The target is a MATH domain-containing protein from the fungal group Agaricineae, and the sequence used here may be a single domain of it. The binder, a nanobody, sits on a site made mostly of strands and loops, with one helical residue.

Target sequence: MGFSIRNQSTVQDLEVMVSAYTKAGNDKWFLVPYDFNHGTSNWDRDGWELIAFRDPATHDRRGWYIDCKAYTVELTFYGFSQELGLVRK

Starting nanobody: QVQLVESGGGMVQPGGSLRLSCAASGFDIKYYRMSWVRRAPGKGPEWVSTISPSGSRTDYADSVKGRFTISRDNAKNTLYLQMNSLKPEDTALYYCAKEAWSDDDPYGYWGQGTQVTVSS

Backbone model:
């Protein structure tokens, strides 16, 4: 299971950090893809993970703690002041 | 298919300059954070520099700050590294790399590299 993450906001260089609590991983900041026509950011995880977004230009940050144990979770970032799009499959 | 082809390496004396190029095909670099990585003889890979998709943000390893400049031309699908004030410790095989969007792809793509040799 895991997360599929994409950027539908106006933040041009949006970054994400996905914690590595449930699987070995790399907790550095990765670029979030803007458009699903160019692929999706897919993260293999097996439970609760912190998912944090950052604008490196403004240092704005916001995070969510989300469980993917029973589902693949599709996340869409719409902005720091918007609700996170979240679909469980 | 994704390809990255580095060029512009060579032999140069200390204090000299070189400009590396990386021609990308099979994808648009404008959607990716791109990096230069180098591997000195007998050593593991060392990150050198990274540039954001738009080119608006750049980062450098401390060992190269002030001497190297990363740039990109998204219209030509090409990444560049301008290397000035070269030192013998800059001798390495230089790769350009397409950074992955997640740690689920544990390795991005990189080319075969271009050799830079700095010696008297």
């Amino acid at each position: 299971m895991g997360f599929s993450i994409r950027n539908q906001s106006t933040v041009q260089d949006l970054e994400v950090m996905v914690s590595a609590y449930t699987k070995a991983g790399n907790d550095k900041w990765f670029l979030v893809p803007y458009d699903f026509n160019h692929g999706t950011s897919n993260w293999d995880r097996d439970g609760w993970e912190l998912i944090a977004f950052r604008d490196p230009a403004t240092h704005d940050r916001r995070g969510w703690y989300i469980d993917c144990k029973a589902y693949t979770v599709e996340l869409t970032f719409y902005g720091f002041s918007q609700e996170l799009g979240l679909v469980r499959k | 298919q994704v390809q990255l082809v580095e060029s512009g390496g060579g032999m140069v004396q200390p204090g000299g300059s070189l400009r590396l190029s990386c021609a990308a095909s099979g994808f648009d670099i404008k959607y990716y954070r791109m990096s230069w990585v180098r591997r000195a003889p007998g050593k593991g890979p060392e990150w050198v520099s990274t540039i954001s998709p738009s080119g608006s943000r750049t980062d450098y390893a401390d060992s190269v700050k002030g001497r190297f400049t990363i740039s990109r031309d998204n219209a030509k699908n090409t990444l560049y590294l301008q290397m000035n004030s070269l030192k013998p410790e800059d001798t390495a095989l230089y790769y350009c790399a397409k950074e992955a969007w997640s740690d689920d792809d544990p390795y991005g793509y990189w080319g075969q590299g271009t050799q830079v040799t700095v010696s008297s």

All structures and all shifts in binding described here come from computation, and none has been checked by experiment. Residues are numbered sequentially along each chain, not by an antibody scheme.

The first mutant carries p.Ser52Arg in CDR2, where the serine only grazes target Asp13. It scores far below the starting design. No reliable binding pose emerges, possibly because a long, positive side chain cannot be accommodated here.

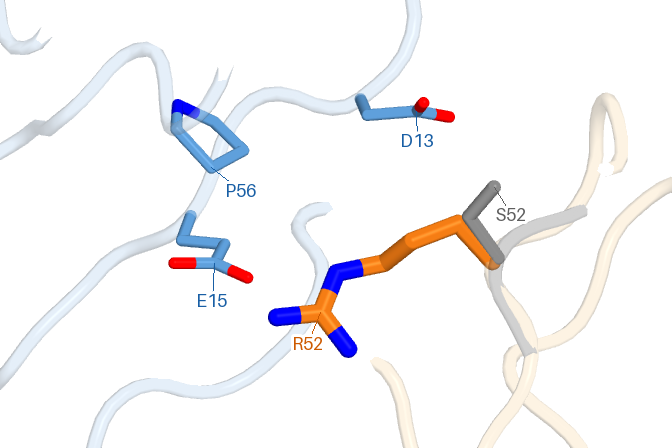
The p.Ser52Arg mutant is laid onto the earlier design's pose, with the old side chain gray, the new one orange, and target Asp13, Glu15 and Pro56 blue. The close-ups each come from a single predicted structure, whose polar contacts are dashed; a bond that most other predictions lack is treated as absent in the text.

In CDR1, p.Arg33Met replaces an arginine that forms a salt bridge with target Glu15 and a hydrogen bond to the backbone of target Trp29. The change is predicted to be severely damaging. The mutant cannot be placed with confidence, plausibly because methionine can supply neither polar interaction.

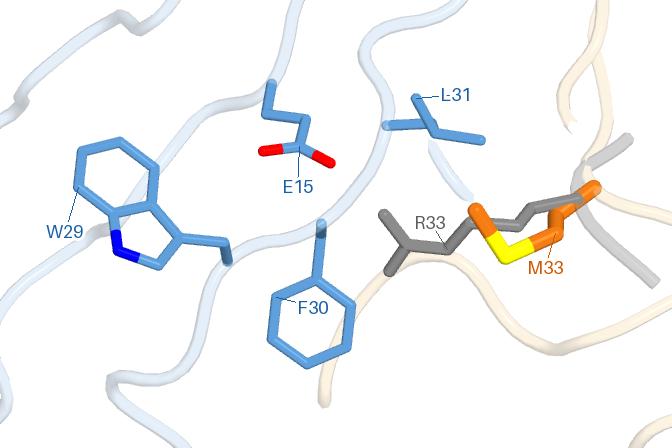
The change p.Arg33Met is shown with target Glu15, Trp29, Phe30 and Leu31.

Next door, p.Tyr32Val alters a residue in marginal contact with target Leu31 and His38. This mutant is expected to be a weaker binder than the start. Its pose is uncertain, and such faint contacts do not explain the loss, though the ring may help shape CDR1.

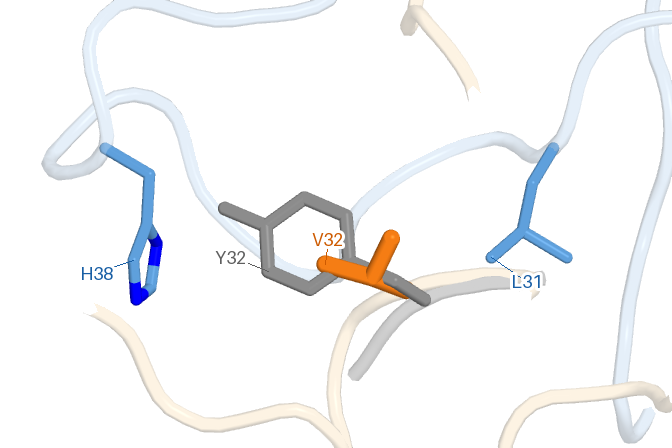
Target Leu31 and His38 appear beside p.Tyr32Val.

In CDR3, p.Ala100Val enlarges an alanine that just brushes target Phe30. The result is greatly inferior by the score. With no dependable pose to inspect, one can only suggest that branching close to the backbone disturbs the loop.

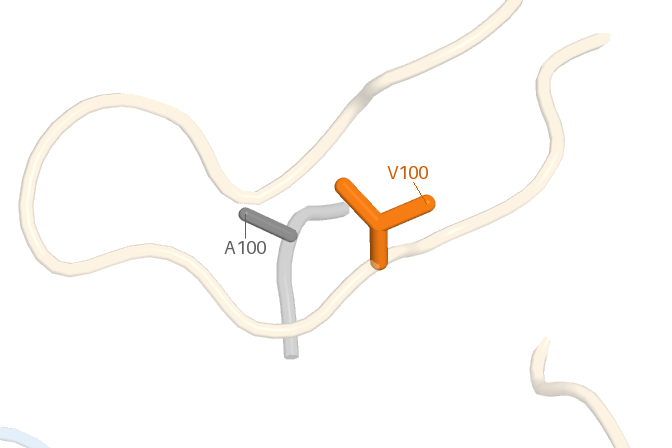
The change p.Ala100Val is shown, with no target residue near enough to draw.

The change p.Asp103Thr concerns a CDR3 aspartate that lies against target Gly25, Asn26, Phe30 and Trp43, hydrogen-bonds to the Asn26 backbone and pairs with Arg45. The mutant scores far below the start. Its position on the target is unresolved, and losing the charge that matches Arg45 is a likely cause.

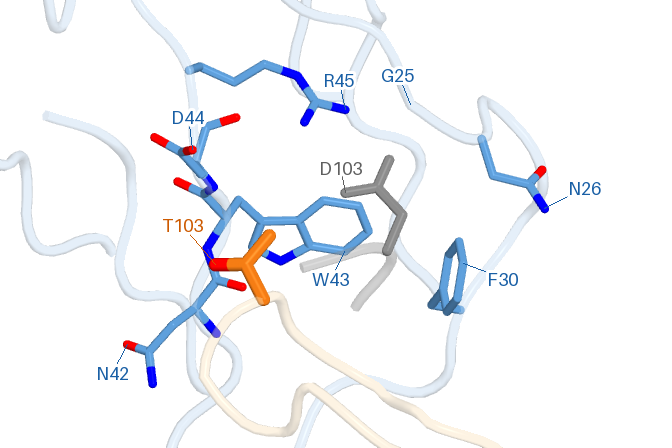
The p.Asp103Thr mutant is overlaid on the earlier pose, among target Gly25, Asn26, Phe30, Asn42, Trp43, Asp44 and Arg45.

One residue along, p.Asp104Asn replaces an aspartate that rests against target Asp44, which is also negative. The change is predicted to be advantageous, and this mutant becomes the best design so far. Asn104 hydrogen-bonds to the backbones of target Asn42 and Asp44 and to the Asp44 side chain, while contacting Trp43 and Asp44. The amide probably helps by removing repulsion and adding a hydrogen-bond donor at almost the same size.

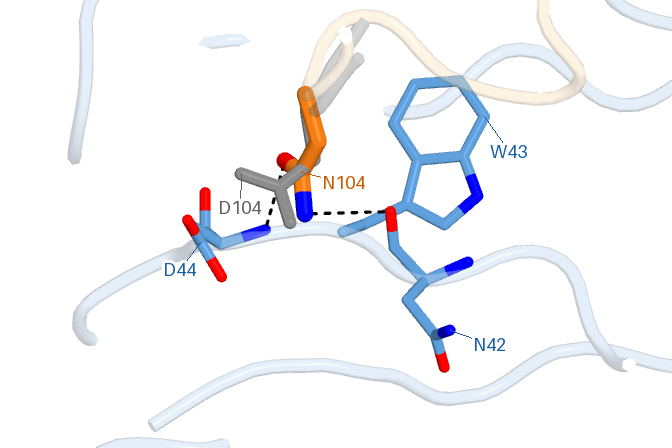
The change p.Asp104Asn is drawn with target Asn42, Trp43 and Asp44.

With Asn104 carried forward, p.Trp101Tyr swaps a CDR3 ring that covers target Leu31, Pro33, His38, Gly39, Thr40 and Ser41, at a residue whose backbone also bonds to Ser41. The swap is predicted to be tolerated, scoring about the same, and is not kept. Tyrosine retains all these contacts except His38, although binder Asp103 no longer nestles against target Asn26. The smaller aromatic ring apparently covers enough of the patch.

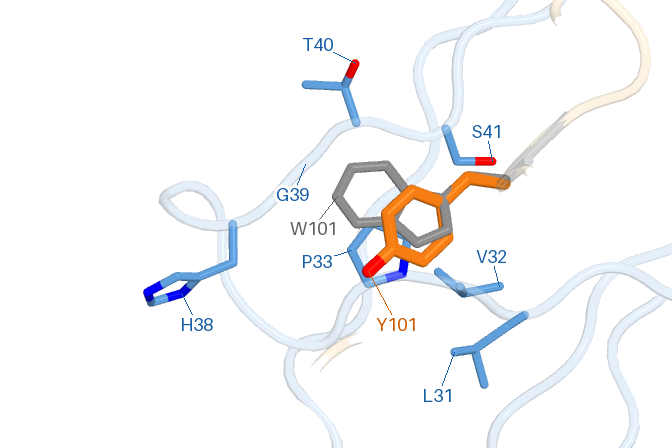
Target Leu31, Val32, Pro33, His38, Gly39, Thr40 and Ser41 surround p.Trp101Tyr.

Back in CDR2, p.Ser54Arg replaces a serine that scarcely reaches target Asp13. The mutant scores level with the best design so far, so serine stays. The arginine leans on target Gln12, which suggests room for a long side chain but little to gain from this one.

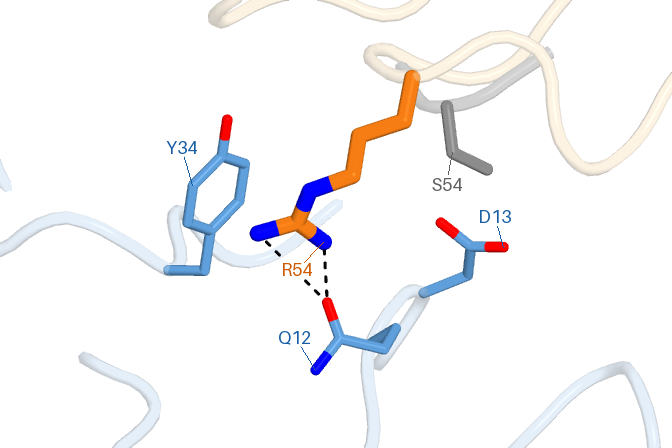
The change p.Ser54Arg is seen with target Gln12, Asp13 and Tyr34.

The change p.Asn104Tyr puts a ring in place of the amide that engages target Asn42, Trp43 and Asp44. A weaker binder is expected. Tyrosine touches only Asp44 and makes none of the hydrogen bonds, so the value of asparagine seems to go beyond being neutral.

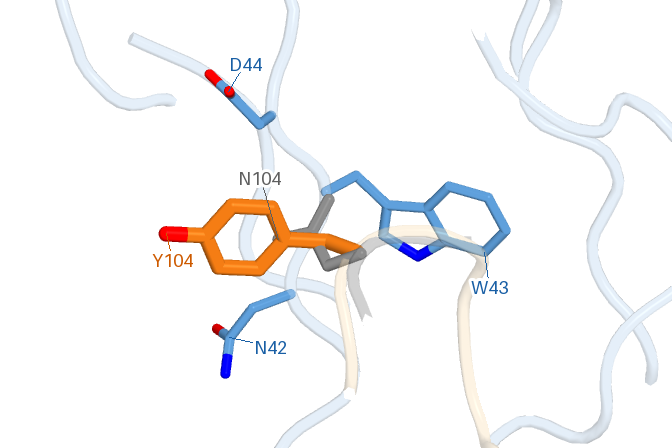
Target Asn42, Trp43 and Asp44 are shown around p.Asn104Tyr.

With p.Pro53Val, the residue exchanged is a CDR2 proline resting on target Leu31. This mutant is inferior by the score. Valine keeps that contact and adds a backbone hydrogen bond to target Asp13, but binder Ser56 loses its own bond to Asp13. The rigid proline may hold the loop in a more suitable shape.

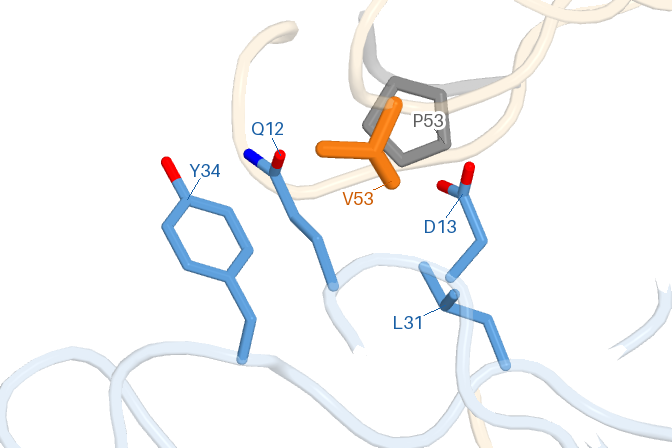
The change p.Pro53Val appears with target Gln12, Asp13, Leu31 and Tyr34.

The change p.Arg33Met is now made in the design carrying Asn104, again replacing the partner of target Glu15 and Trp29. It scores below the best design so far. Methionine settles against target Leu31 without either polar link, and binder Asn104 loses its Trp43 contact and its bonds to the target backbone. Arg33 may therefore help seat CDR3 as well as anchoring CDR1.

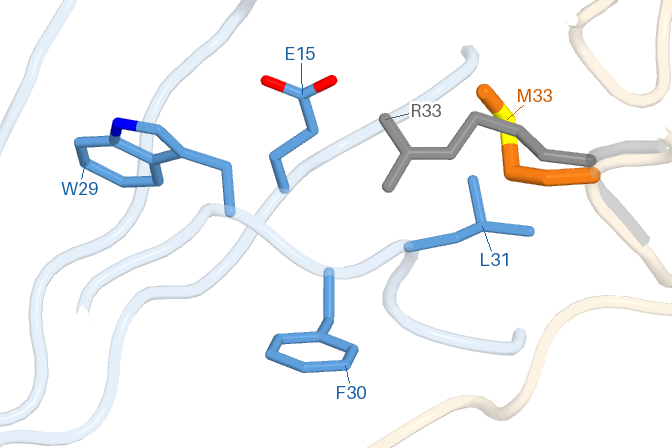
Target Glu15, Trp29, Phe30 and Leu31 are drawn near p.Arg33Met.

In CDR2, p.Arg57Tyr exchanges an arginine lying against target Pro56. The mutant is expected to be a stronger binder and becomes the best design so far. Tyr57 rests on the same proline, while binder Ser54 gains a backbone hydrogen bond to target Asp13 and binder Trp101 loses touch with target Thr40. Aromatic rings often stack well on proline, which may account for the gain.

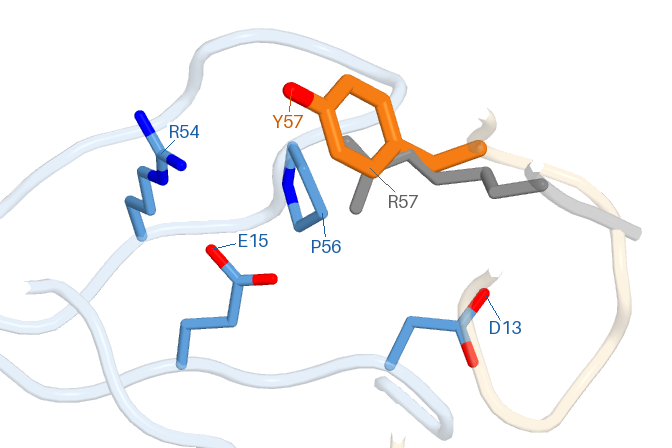
The change p.Arg57Tyr is shown with target Asp13, Glu15, Arg54 and Pro56.

On the design with Tyr57 and Asn104, p.Ala100Tyr replaces the alanine at the fringe of target Phe30. The change is predicted to be damaging. Tyrosine hardly reaches Phe30 either, so the contacts offer no explanation. Since valine also fares poorly, the loop itself may need a small residue here.

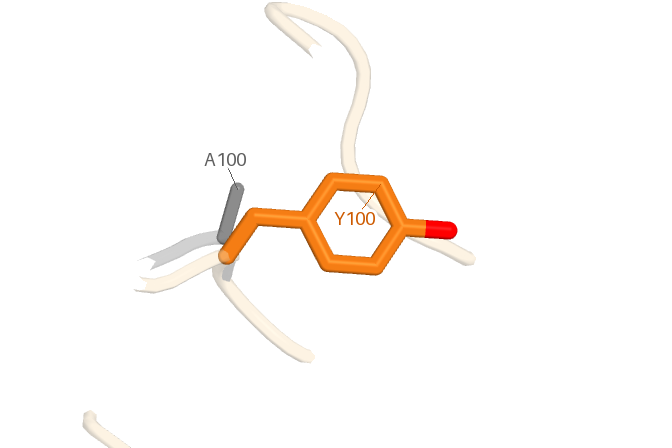
The change p.Ala100Tyr appears alone, as no target residue is close enough to draw.

The change p.Ser52Thr adds a methyl group to a serine that, in the best design so far, touches and hydrogen-bonds to target Asp13. The mutant is superior by the score, and Thr52 is carried forward. Its contacts match those of serine, leaving the reason uncertain. The methyl may fill a little space or steady the hydroxyl.

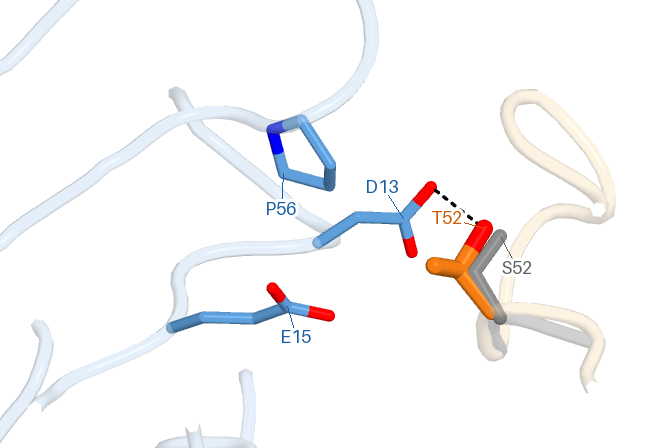
Target Asp13, Glu15 and Pro56 accompany p.Ser52Thr.

Next, p.Asn104Asp restores the starting residue where asparagine bonds to the backbones of target Asn42 and Asp44 and contacts Trp43 and Asp44. This mutant scores below the best design so far. The aspartate keeps only a glancing contact with Asn42, consistent with repulsion from Asp44 and loss of the amide donor.

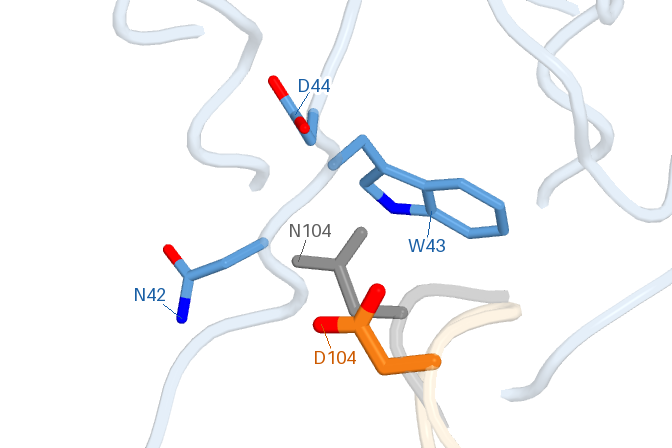
The change p.Asn104Asp is drawn beside target Asn42, Trp43 and Asp44.

With p.Thr52Lys, lysine takes the place of the threonine that touches and hydrogen-bonds to target Asp13. The mutant is expected to be a much weaker binder. As with arginine here, no trustworthy pose is found. Although the nearby target surface is acidic, fit probably matters more than opposite charge at this position.

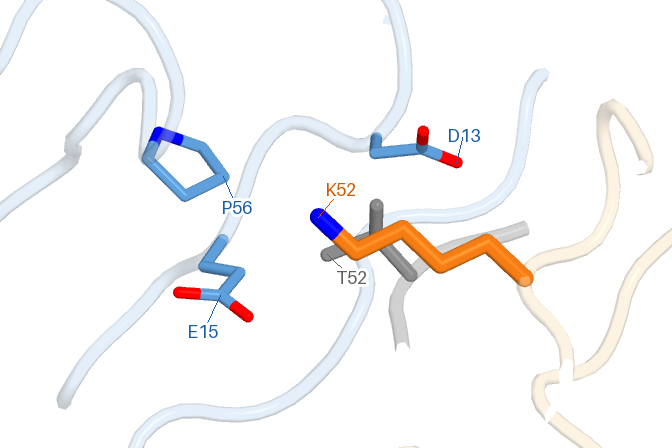
The change p.Thr52Lys is seen with target Asp13, Glu15 and Pro56.

The change p.Asp103Pro replaces the aspartate that pairs with target Arg45, bonds to the Asn26 backbone and lies against Asn26, Phe30 and Trp43. It is predicted to be highly damaging. Proline keeps only the Phe30 and Trp43 contacts. Elsewhere, binder Tyr31 loses its bond to target His38, and binder Asn104 loses its bond to Asn42 and its packing against Asp44. New contacts from binder Tyr31 to target Tyr34 and binder Trp101 to target His38 do not compensate. Together with the threonine result, this points to a need for the carboxylate.

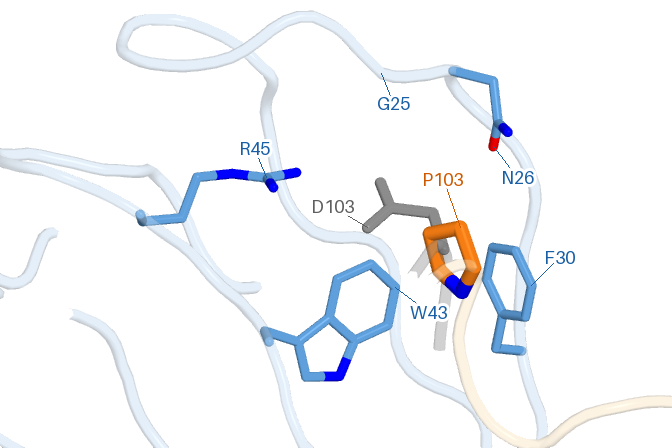
Target Gly25, Asn26, Phe30, Trp43 and Arg45 surround p.Asp103Pro.

The best design overall combines p.Ser52Thr, p.Arg57Tyr and p.Asp104Asn. It scores far above the start, and its interface is predicted with confidence.

Final nanobody: QVQLVESGGGMVQPGGSLRLSCAASGFDIKYYRMSWVRRAPGKGPEWVSTITPSGSYTDYADSVKGRFTISRDNAKNTLYLQMNSLKPEDTALYYCAKEAWSDNDPYGYWGQGTQVTVSS

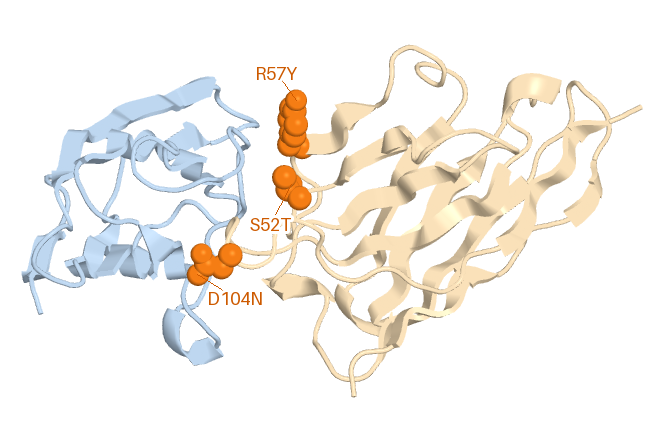
The whole final complex is shown with the target pale blue, the binder pale orange and the side chains that differ from the start as orange spheres.

For this target, the predictions favor a binder held by two salt bridges, from binder Arg33 to target Glu15 and from binder Asp103 to target Arg45. In CDR3 they favor an aromatic ring at 101, either tryptophan or tyrosine, over target Leu31 and Pro33, and a neutral amide at 104 that can bond to the backbone around target Asp44. In CDR2 they prefer a small hydroxyl side chain at 52 facing target Asp13, with threonine ahead of serine, along with proline at 53 and tyrosine at 57 against target Pro56.

The predictions disfavor removing either salt bridge, placing a long positive side chain at 52, or putting aspartate or tyrosine at 104. They also argue for keeping binder Tyr32 and Ala100, since a residue with little direct contact can still be costly to replace.